The target is a peptidyl-prolyl cis-trans isomerase from Cytophagales.

Target sequence: MVPSTPSAPATGSDTAHLVPQHTRSGVRFVFRERGTGPQAKAGSRVAVRYTGFLPDGHIFDATAASGGPLRFRVGRGEVILGWDELLPLLPAGSRVRAWIPAALAYGTTGVRDPDDESRYLIPPNTELVFELQVLSVR

Starting minibinder sequence: MEEIIEELREWLRSKKGNYTFKDAYNRYERLFEEKDKDFVYFSEKLHKALISTIVKDEKEKLQ

Computed backbone of the complex, before any changes:
């Protein structure tokens, strides 16, 4: 039984009934909504909104806090490897939940808490969970 | 991004601890520019935390 940790992300939906998919290097994801817009290719510019969760449900980052959306070119190493591998599979308008292996995110280094370096914001070897929305692809 | 992190680590090692956090953060941003990559503004908190983590790792290796 899972302990009394934070519940599923703010969308409130359970992903158990959605069709799981995966990328070549092991990013797992499900579509909550499959977009009908253009699909990204290497070099495409995308605009994305996201909320990032640790496996226990704690939010480590989100575009809402940064005034998003996040804009970048796909496939150029401008973001974590898991995103570069995932985004070419998502048409504009898509909303997905994704599980990104640590090796495609922050790896064995992790990210220490800037207010207490004896603690981690993202522990080493931690799979990350994202709610991603692709707003546009150009 | 992993490539840029490794290059930052190499640069930090070459300085042998003679740098500030600001120096490390500025070098990180410049590495994106040098490789003709947009510096993607994930939250500033996350980026600062990541660079602080790398700086701590590299300084610990000097001991």
């Amino acid at each position: 039984m899972v302990p009394s940790t934070p519940s599923a992300p703010a969308t409130g939906s359970d992903t158990a009934h959605l069709v799981p998919q995966h990328t070549r290097s092991g990013v797992r994801f499900v579509f909550r909504e499959r977009g009908t817009g253009p699909q990204a290719k290497a070099g495409s510019r995308v605009a994305v909104r996201y909320t990032g969760f640790l496996p226990d449900g704690h939010i480590f980052d989100a575009t809402a806090a940064s005034g998003g959306p996040l804009r970048f070119r796909v496939g150029r190493g401008e973001v974590i490897l898991g995103w570069d591998e995932l985004l070419p599979l998502l048409p504009a308008g898509s909303r997905v939940r994704a599980w990104i292996p640590a090796a495609l995110a922050y790896g064995t280094t992790g990210v220490r808490d800037p207010d207490d370096e004896s603690r981690y914001l993202i522990p080493p070897n931690t799979e990350l969970v994202f709610e991603l929305q692709v707003l546009s692809v150009r | 991004m992993e490539e840029i992190i490794e290059e930052l680590r190499e640069w930090l090692r070459s300085k042998k601890g003679n740098y500030t956090f600001k120096d490390a953060y500025n070098r990180y941003e410049r590495l994106f520019e040098e490789k003709d990559k947009d510096f993607v503004y994930f939250s500033e908190k996350l980026h600062k935390a990541l660079i602080s983590t790398i700086v701590k790792d590299e300084k610990e290796k000097l001991q």

All structures and binding effects described here are computed estimates, which only experiment could confirm.

## Variant 1: Asp36Gly

By the model's reckoning, the Asp36Gly variant is a weaker binder than the starting design. Asp36 lies in a binder loop, where it makes backbone hydrogen bonds to target Arg73 and Arg76 and a salt bridge with the latter. Glycine keeps the hydrogen bonds but cannot form the salt bridge, and a new contact between binder Lys45 and target Pro114 does not compensate. The missing charge, a more flexible loop, or both may be responsible. The starting design remains the current lead.

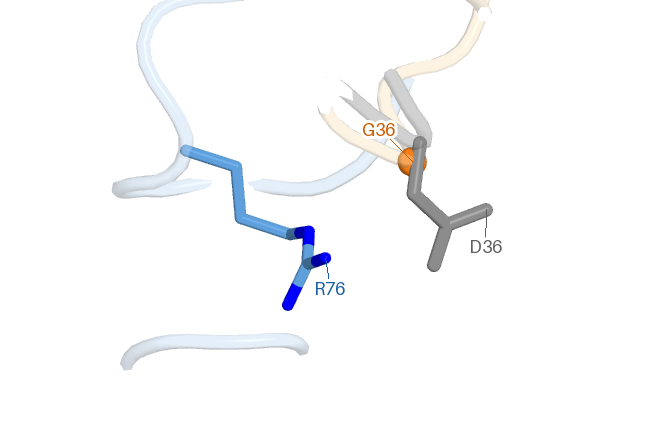
Asp36Gly beside target Arg76, with the old side chain in gray, the new one in orange and target residues in blue. Dashes in these pictures mark polar contacts in a single prediction; only those that persist from model to model count as bonds in the text.

## Variant 2: Lys37Asp

The predicted effect of Lys37Asp is strongly unfavorable for binding. In the same binder loop, Lys37 hydrogen-bonds to the backbone of target Arg76 and rests against target Glu78. The aspartate variant cannot be placed reliably on the target, so its contacts are unknown. Repulsion is a plausible cause, since the replacement would put another negative charge near target Glu78, already close to binder Asp38.

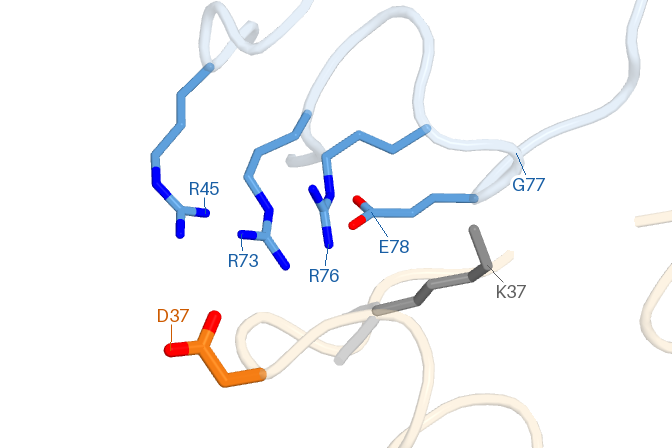
Lys37Asp overlaid on the earlier design's pose, with target Arg45, Arg73, Arg76, Gly77 and Glu78.

## Variant 3: Glu2Val

With Glu2Val, computed affinity improves over the current lead. Glu2, in the binder's first helix, only grazes target Leu81, whereas valine packs against it. Elsewhere, binder Phe42 gains a backbone hydrogen bond to target Tyr50, and binder Lys45 meets target Pro114. An uncharged side chain probably suits the nonpolar leucine better than a carboxylate does. This variant becomes the current lead.

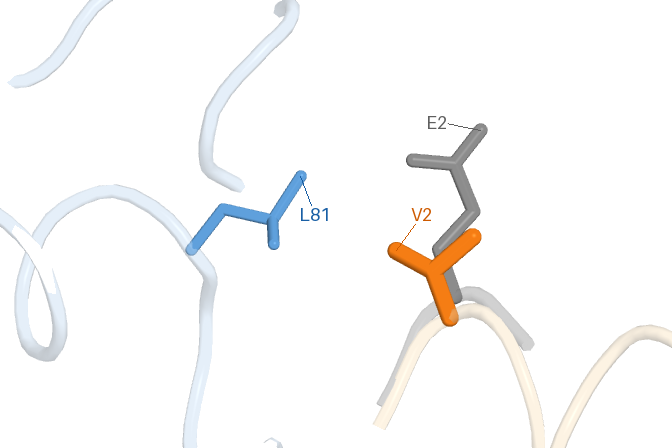
Glu2Val beside target Leu81.

## Variant 4: Ala49Trp and Lys56Asn

With Ala49Trp and Lys56Asn together, modelled affinity for the target decreases sharply. Both positions lie in the binder's third helix, where Ala49 sits against target Pro114, and Lys56 lies along target Arg112 and forms a salt bridge with target Glu117. No dependable bound structure emerges. Tryptophan may be too large for the space alanine occupies, and asparagine cannot keep the salt bridge, but the two effects cannot be separated.

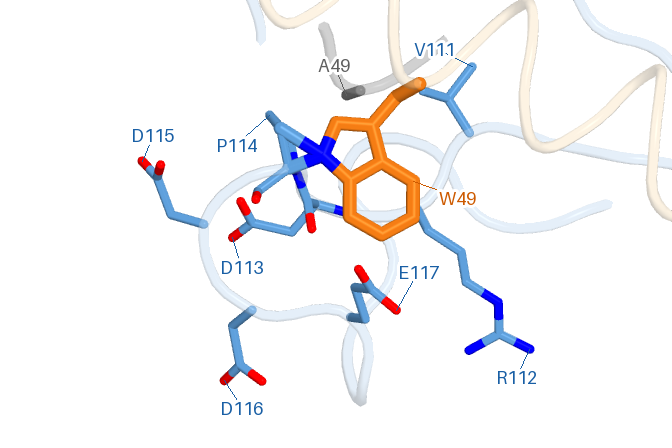
Ala49Trp with the target segment from Val111 to Glu117, including Pro114.

## Variant 5: Thr53Ser

Thr53Ser is a large predicted loss for binding. Thr53, in the binder's third helix, contacts target Val111 and Arg112 and hydrogen-bonds to the backbone of the latter. With serine, the binder's position becomes uncertain. Because serine keeps the hydroxyl and lacks only a methyl group, the result suggests that this methyl supplies important packing or holds the hydroxyl in a useful orientation.

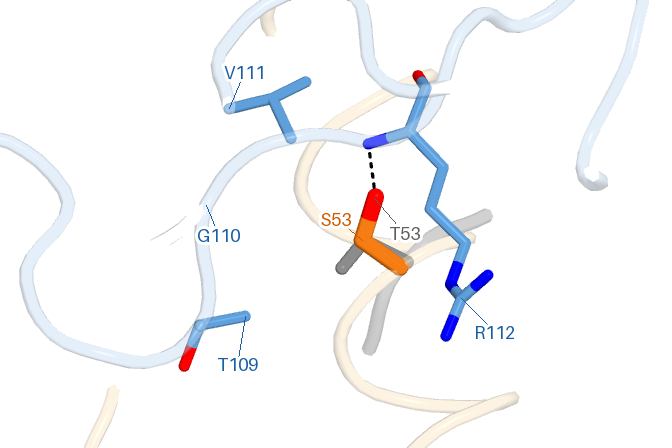
Thr53Ser with target Thr109, Gly110, Val111 and Arg112.

## Variant 6: Glu60Met

Relative to the current lead, Glu60Met is expected to be detrimental to binding. Glu60, near the end of the binder's third helix, makes marginal contact with target Arg112. Methionine finds no lasting partner, and the backbone hydrogen bond from binder Phe42 to target Tyr50 also disappears. Opposite charges attract without close packing, so the glutamate may contribute more than its slight contact implies.

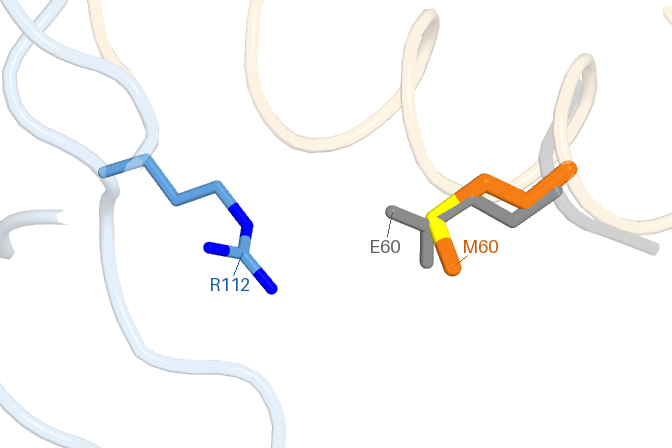
Glu60Met near target Arg112.

## Variant 7: Lys56Asn and Asp57His

The model rates the variant carrying Lys56Asn and Asp57His a far weaker binder than the current lead. In the lead, binder Lys56 pairs with target Glu117, while binder Asp57 brushes target Thr109 and Arg112. The variant's own contacts cannot be resolved. Both variants containing Asn56 fare badly, which casts suspicion on the loss of the salt bridge, although neither tests that replacement alone.

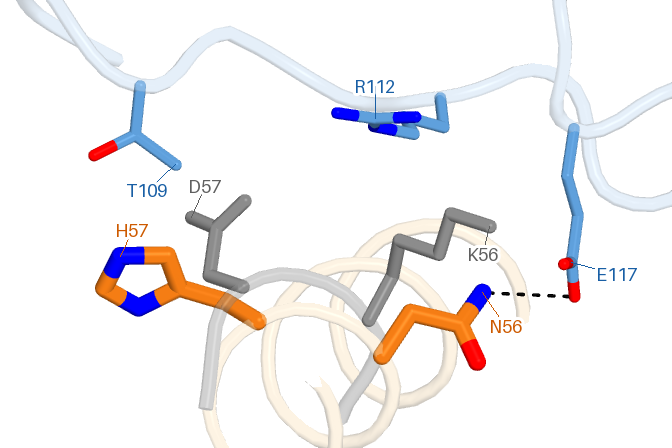
Lys56Asn and Asp57His with target Thr109, Arg112 and Glu117.

## Variant 8: Lys37Met and Asp38Glu

The combined effect of Lys37Met and Asp38Glu is computed to be unfavorable for binding. In the binder loop, Met37 lies against target Gly77 and Glu78 but lacks lysine's hydrogen bond to the backbone of target Arg76. Binder Asp38 forms salt bridges with target Arg45 and Arg73, whereas the longer Glu38 keeps only the first, along with the backbone hydrogen bond to target Glu78. Binder Asp36 also loses its salt bridge with target Arg76. This thinner polar network probably explains the decline, though neither replacement can be blamed individually.

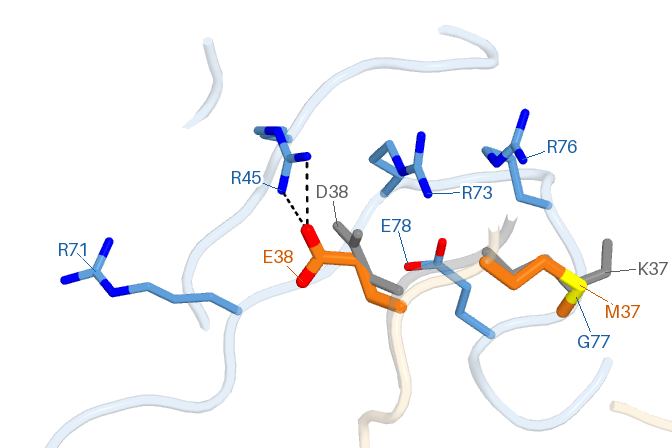
Lys37Met and Asp38Glu with target Arg45, Arg71, Arg73, Arg76, Gly77 and Glu78.

## Variant 9: Leu46Met

Leu46Met leaves predicted affinity greatly diminished versus the current lead. Leu46 projects from the binder's third helix onto target Phe60, Asp61 and Val111, and with methionine there the model settles on no trustworthy arrangement. Both side chains are hydrophobic and similar in size, so the site appears to select for shape, favoring branched leucine over a longer, more flexible chain.

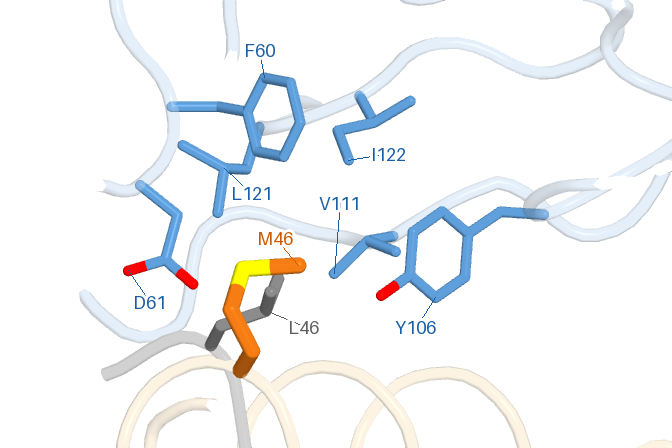
Leu46Met among target Phe60, Asp61, Tyr106, Val111, Leu121 and Ile122.

## Variant 10: Phe42Arg and Leu46Ile

When Phe42Arg is combined with Leu46Ile, expected affinity for the target falls steeply. Binder Phe42 reaches from the loop into a hydrophobic cluster of target Tyr50, Leu70, Val79 and Trp83, while binder Leu46 covers target Phe60, Asp61 and Val111. The variant has no well-defined binding mode. Burying arginine's charge in that cluster is probably costly, and isoleucine, which branches nearer the backbone, may fit the leucine site poorly. Either could account for the result.

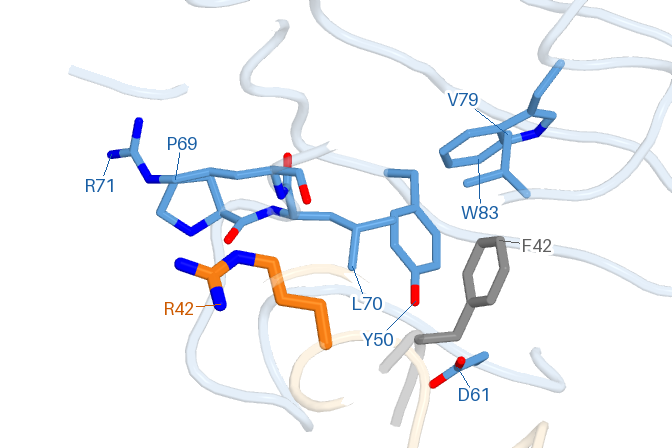
Phe42Arg overlaid on the earlier design's pose, with target residues including Tyr50, Leu70, Val79 and Trp83.

## Variant 11: Lys45Gln and Asp57Thr

The pair Lys45Gln and Asp57Thr is modelled as a large loss for binding. In the binder's third helix, Lys45 leans on target Pro114, and Asp57 sits at the edge of contact with target Thr109 and Arg112. The variant cannot be positioned with confidence. Each replacement removes a charge, which may matter near target Arg112 and Glu117, but the modest original contacts do not explain so large an effect.

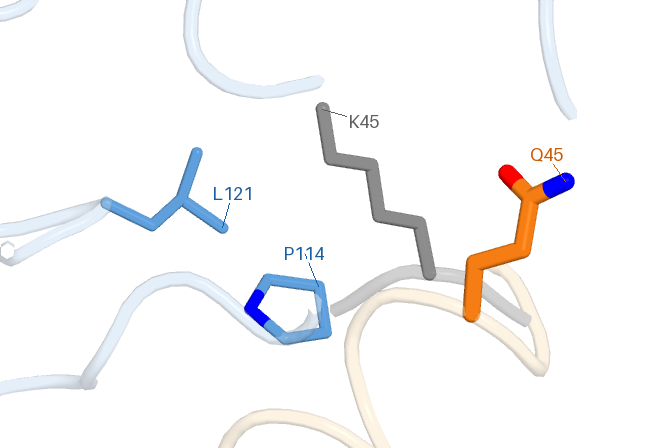
Lys45Gln overlaid on the earlier design's pose, with target Pro114 and Leu121.

## Variant 12: Phe42Arg and Leu46Phe

Phe42Arg with Leu46Phe is predicted to be highly detrimental to binding relative to the current lead. Again no reliable complex is obtained. The binder gives up the ring that meets target Tyr50, Leu70, Val79 and Trp83, and a ring at binder position 46 does not make up for it, perhaps because it crowds target Phe60 and Val111. Since changing Leu46 alone can be very damaging, the share due to Arg42 remains unknown.

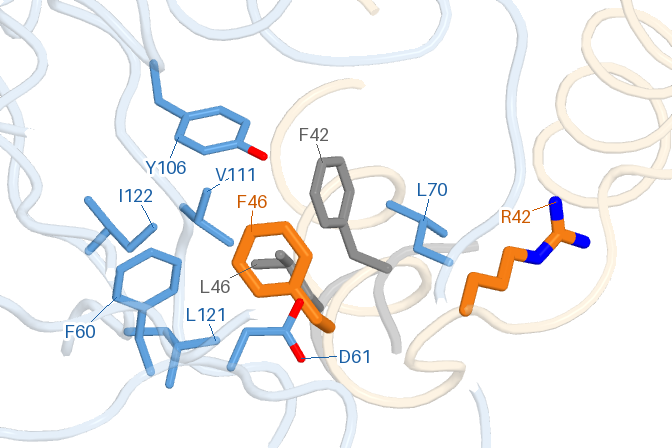
Phe42Arg and Leu46Phe with target residues including Phe60, Asp61, Leu70 and Val111.

## Variant 13: Lys37Leu and Tyr41Gly

By the model's estimate, the variant with Lys37Leu and Tyr41Gly is a stronger binder than the current lead. Binder Leu37 packs against target Arg76 and Glu78, giving up lysine's hydrogen bond. Further along the binder loop, Tyr41 only skims target Leu70, and Gly41 lightly touches target Leu70, Glu78 and Val79. Binder Val40 loses its packing on target Leu70 and Glu78, and binder Phe42 loses its backbone hydrogen bond to target Tyr50.

These contacts do not readily explain the gain. Removing a bulky, little-used tyrosine may relax the loop, but neither replacement is isolated. Both are carried forward, with Val2, in the new lead.

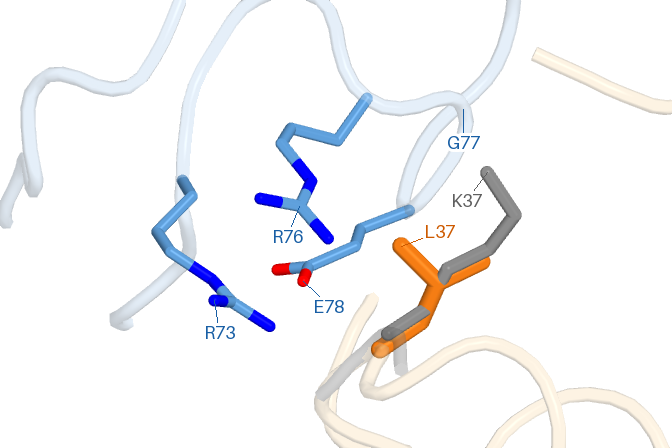
Lys37Leu with target Arg73, Arg76, Gly77 and Glu78.

## Variant 14: Val2Gln and Leu37Lys

The predicted effect of Val2Gln with Leu37Lys is roughly neutral for binding. In the current lead, binder Val2 no longer holds a steady target contact, whereas Gln2 lies against target Leu81 and hydrogen-bonds to the backbone of target Ala105. Binder Lys37 exchanges leucine's packing on target Arg76 for a hydrogen bond to that residue's backbone, and still meets target Glu78. The two effects may be small or may cancel. The current lead is unchanged.

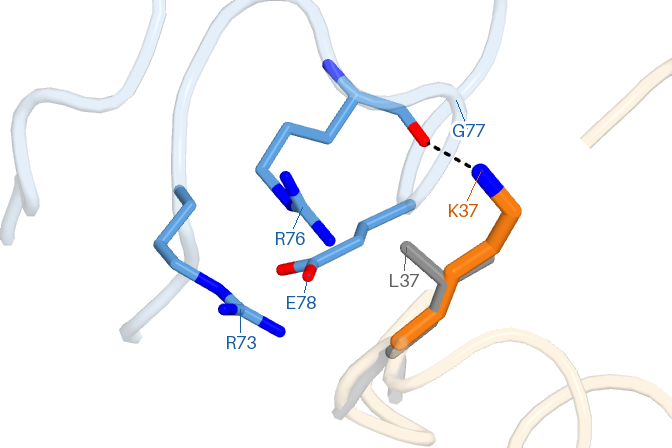
Leu37Lys with target Arg73, Arg76, Gly77 and Glu78.

## Variant 15: Val2Gln, Leu37Lys and His47Leu

With Val2Gln, Leu37Lys and His47Leu, modelled affinity improves over the current lead. Binder Gln2 again meets target Leu81, and binder Lys37 again bonds to the backbone of target Arg76. Those two replacements are about neutral together, so the comparison points to His47Leu as the source of the gain in this background.

Neither histidine nor leucine at this third-helix position contacts the target consistently. However, binder Phe32 now packs against target Glu78, and binder Val40 recovers its contacts with target Leu70 and Glu78. Leucine, which favors helices, may therefore act indirectly by steadying the binder's fold. All three replacements enter the current lead.

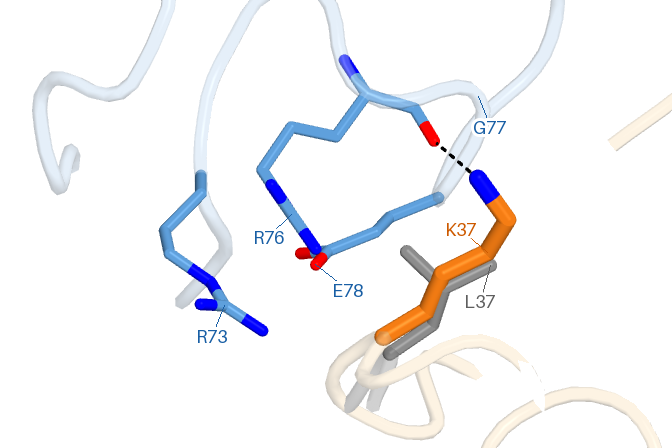
Leu37Lys in the triple variant, beside target Arg73, Arg76, Gly77 and Glu78.

## Variant 16: Leu46Phe and Thr53Val

With Leu46Phe and Thr53Val, computed affinity for the target decreases greatly. In the lead, binder Leu46 and Thr53 both contact target Val111, and the threonine also hydrogen-bonds to the backbone of target Arg112. The variant's placement is unresolved. Valine mimics threonine's shape without its hydroxyl, and phenylalanine may overfill the leucine site, so either or both could be at fault.

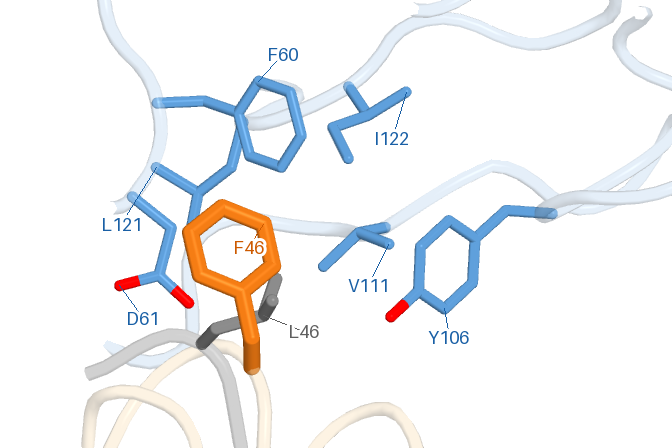
Leu46Phe among target Phe60, Asp61, Tyr106, Val111, Leu121 and Ile122.

## Variant 17: Gln2Lys and Lys59Val

Gln2Lys with Lys59Val is a large predicted loss for binding. Binder Lys2 scarcely reaches target Leu81, against which glutamine packs, and binder Lys45 loses contact with target Pro114. Binder position 59, in the third helix, has no stable target contact with either residue. A charge beside target Leu81 may be unwelcome, as Glu2Val also suggests, but valine's low helix propensity could contribute too.

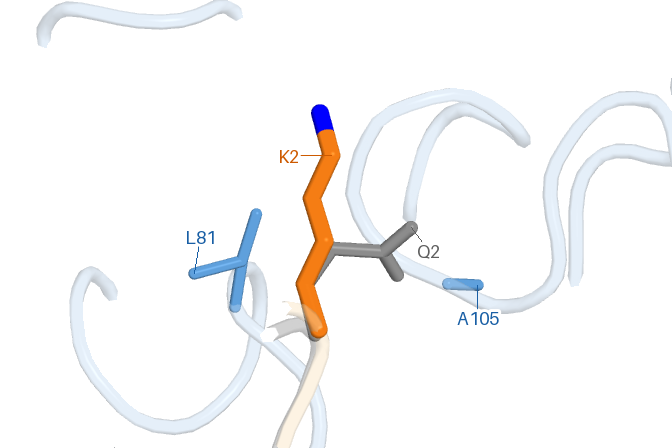
Gln2Lys with target Leu81 and Ala105.

## Variant 18: Lys35Asp and Lys45Phe

Relative to the current lead, Lys35Asp with Lys45Phe is expected to be strongly detrimental to binding. In the binder's second helix, Lys35 grazes target Arg76, and Asp35 makes similarly faint contact with target Arg73 and Arg76. Binder Phe45 keeps the contact with target Pro114 and adds target Leu121, while binder Asp57 and Glu60 gain salt bridges with target Arg112. Against this, binder Met1, Asp38 and Val40 lose packing on target Tyr106, Glu78 and Leu70, respectively. The binder may shift toward its third-helix contacts at the expense of the rest, so that new interactions accompany a poorer overall fit.

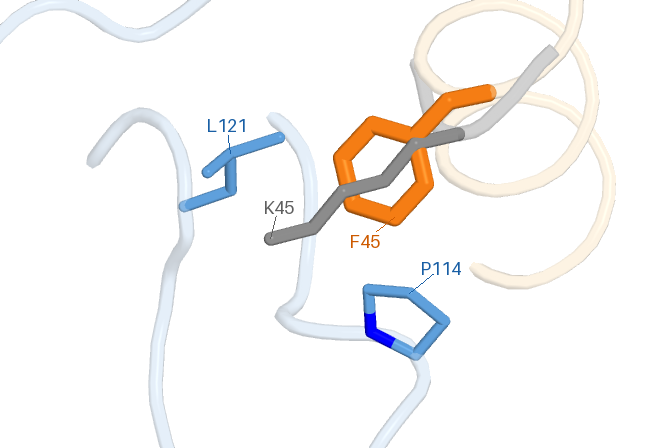
Lys45Phe with target Pro114 and Leu121.

## Variant 19: Lys35Gln and Asp36Glu

With Lys35Gln and Asp36Glu, predicted affinity stays about level with the current lead. Binder position 35 remains in marginal contact with target Arg76. Binder Asp36, which has no salt bridge in this lead, makes backbone hydrogen bonds to target Arg73 and Arg76, and Glu36 keeps only the second. Position 36 thus seems to tolerate another acidic residue better than it does glycine. Neither replacement is carried forward.

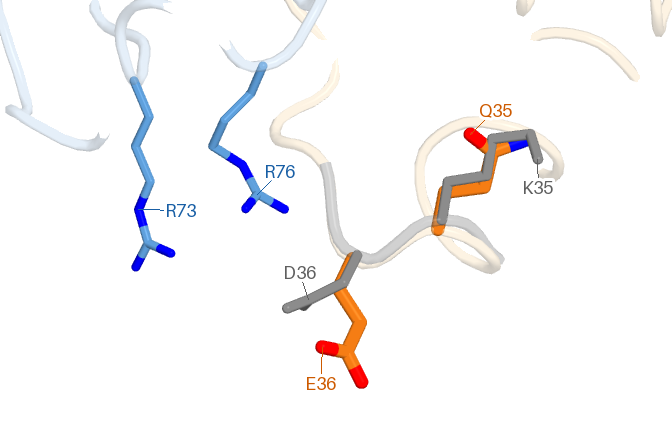
Lys35Gln and Asp36Glu with target Arg73 and Arg76.

## The resulting design and the target's preferences

Variant 15 is the best design overall and is predicted to bind far better than the start. It differs from the starting sequence by Glu2Gln, Tyr41Gly and His47Leu, position 37 having returned to lysine.

Final sequence: MQEIIEELREWLRSKKGNYTFKDAYNRYERLFEEKDKDFVGFSEKLLKALISTIVKDEKEKLQ

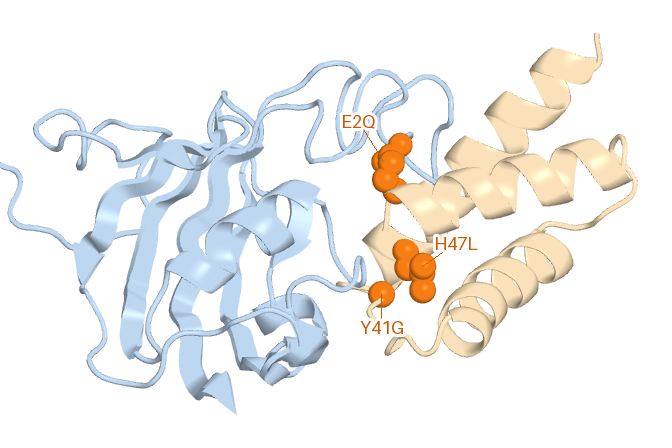
The whole final complex, with the target in pale blue, the binder in pale orange and side chains that differ from the start as orange spheres.

The predictions favor a closely fitted hydrophobic center, with binder Phe42 against target Tyr50, Leu70, Val79 and Trp83, and binder Leu46 against target Phe60 and Val111. Binder Thr53 adds both packing and a hydrogen bond at target Arg112. The evidence is clearest for Leu46 and Thr53, where even conservative single replacements are very costly. Support for an aromatic residue at 42, a small one at 49 and lysines at 45 and 56 comes only from paired replacements.

In the binder loop, the predictions favor an acidic residue at 36 and, less certainly, aspartate at 38, facing target Arg45, Arg73 and Arg76. Binder position 37, beside target Glu78, accommodates lysine or leucine in the combinations examined, but not aspartate. At the margins, an uncharged residue is preferred at binder position 2, near target Leu81, and glutamate over methionine at 60, near target Arg112. Binder Met1, Arg9, Phe32, Val40, Ser43 and Leu50 also contact the target, but their preferences are untested.

Away from the main contacts, the predictions favor leucine at binder position 47 and are compatible with glycine at 41. They weigh against reshaping the closely packed side chains, introducing charge into the hydrophobic center, and removing charges that complement the target's own.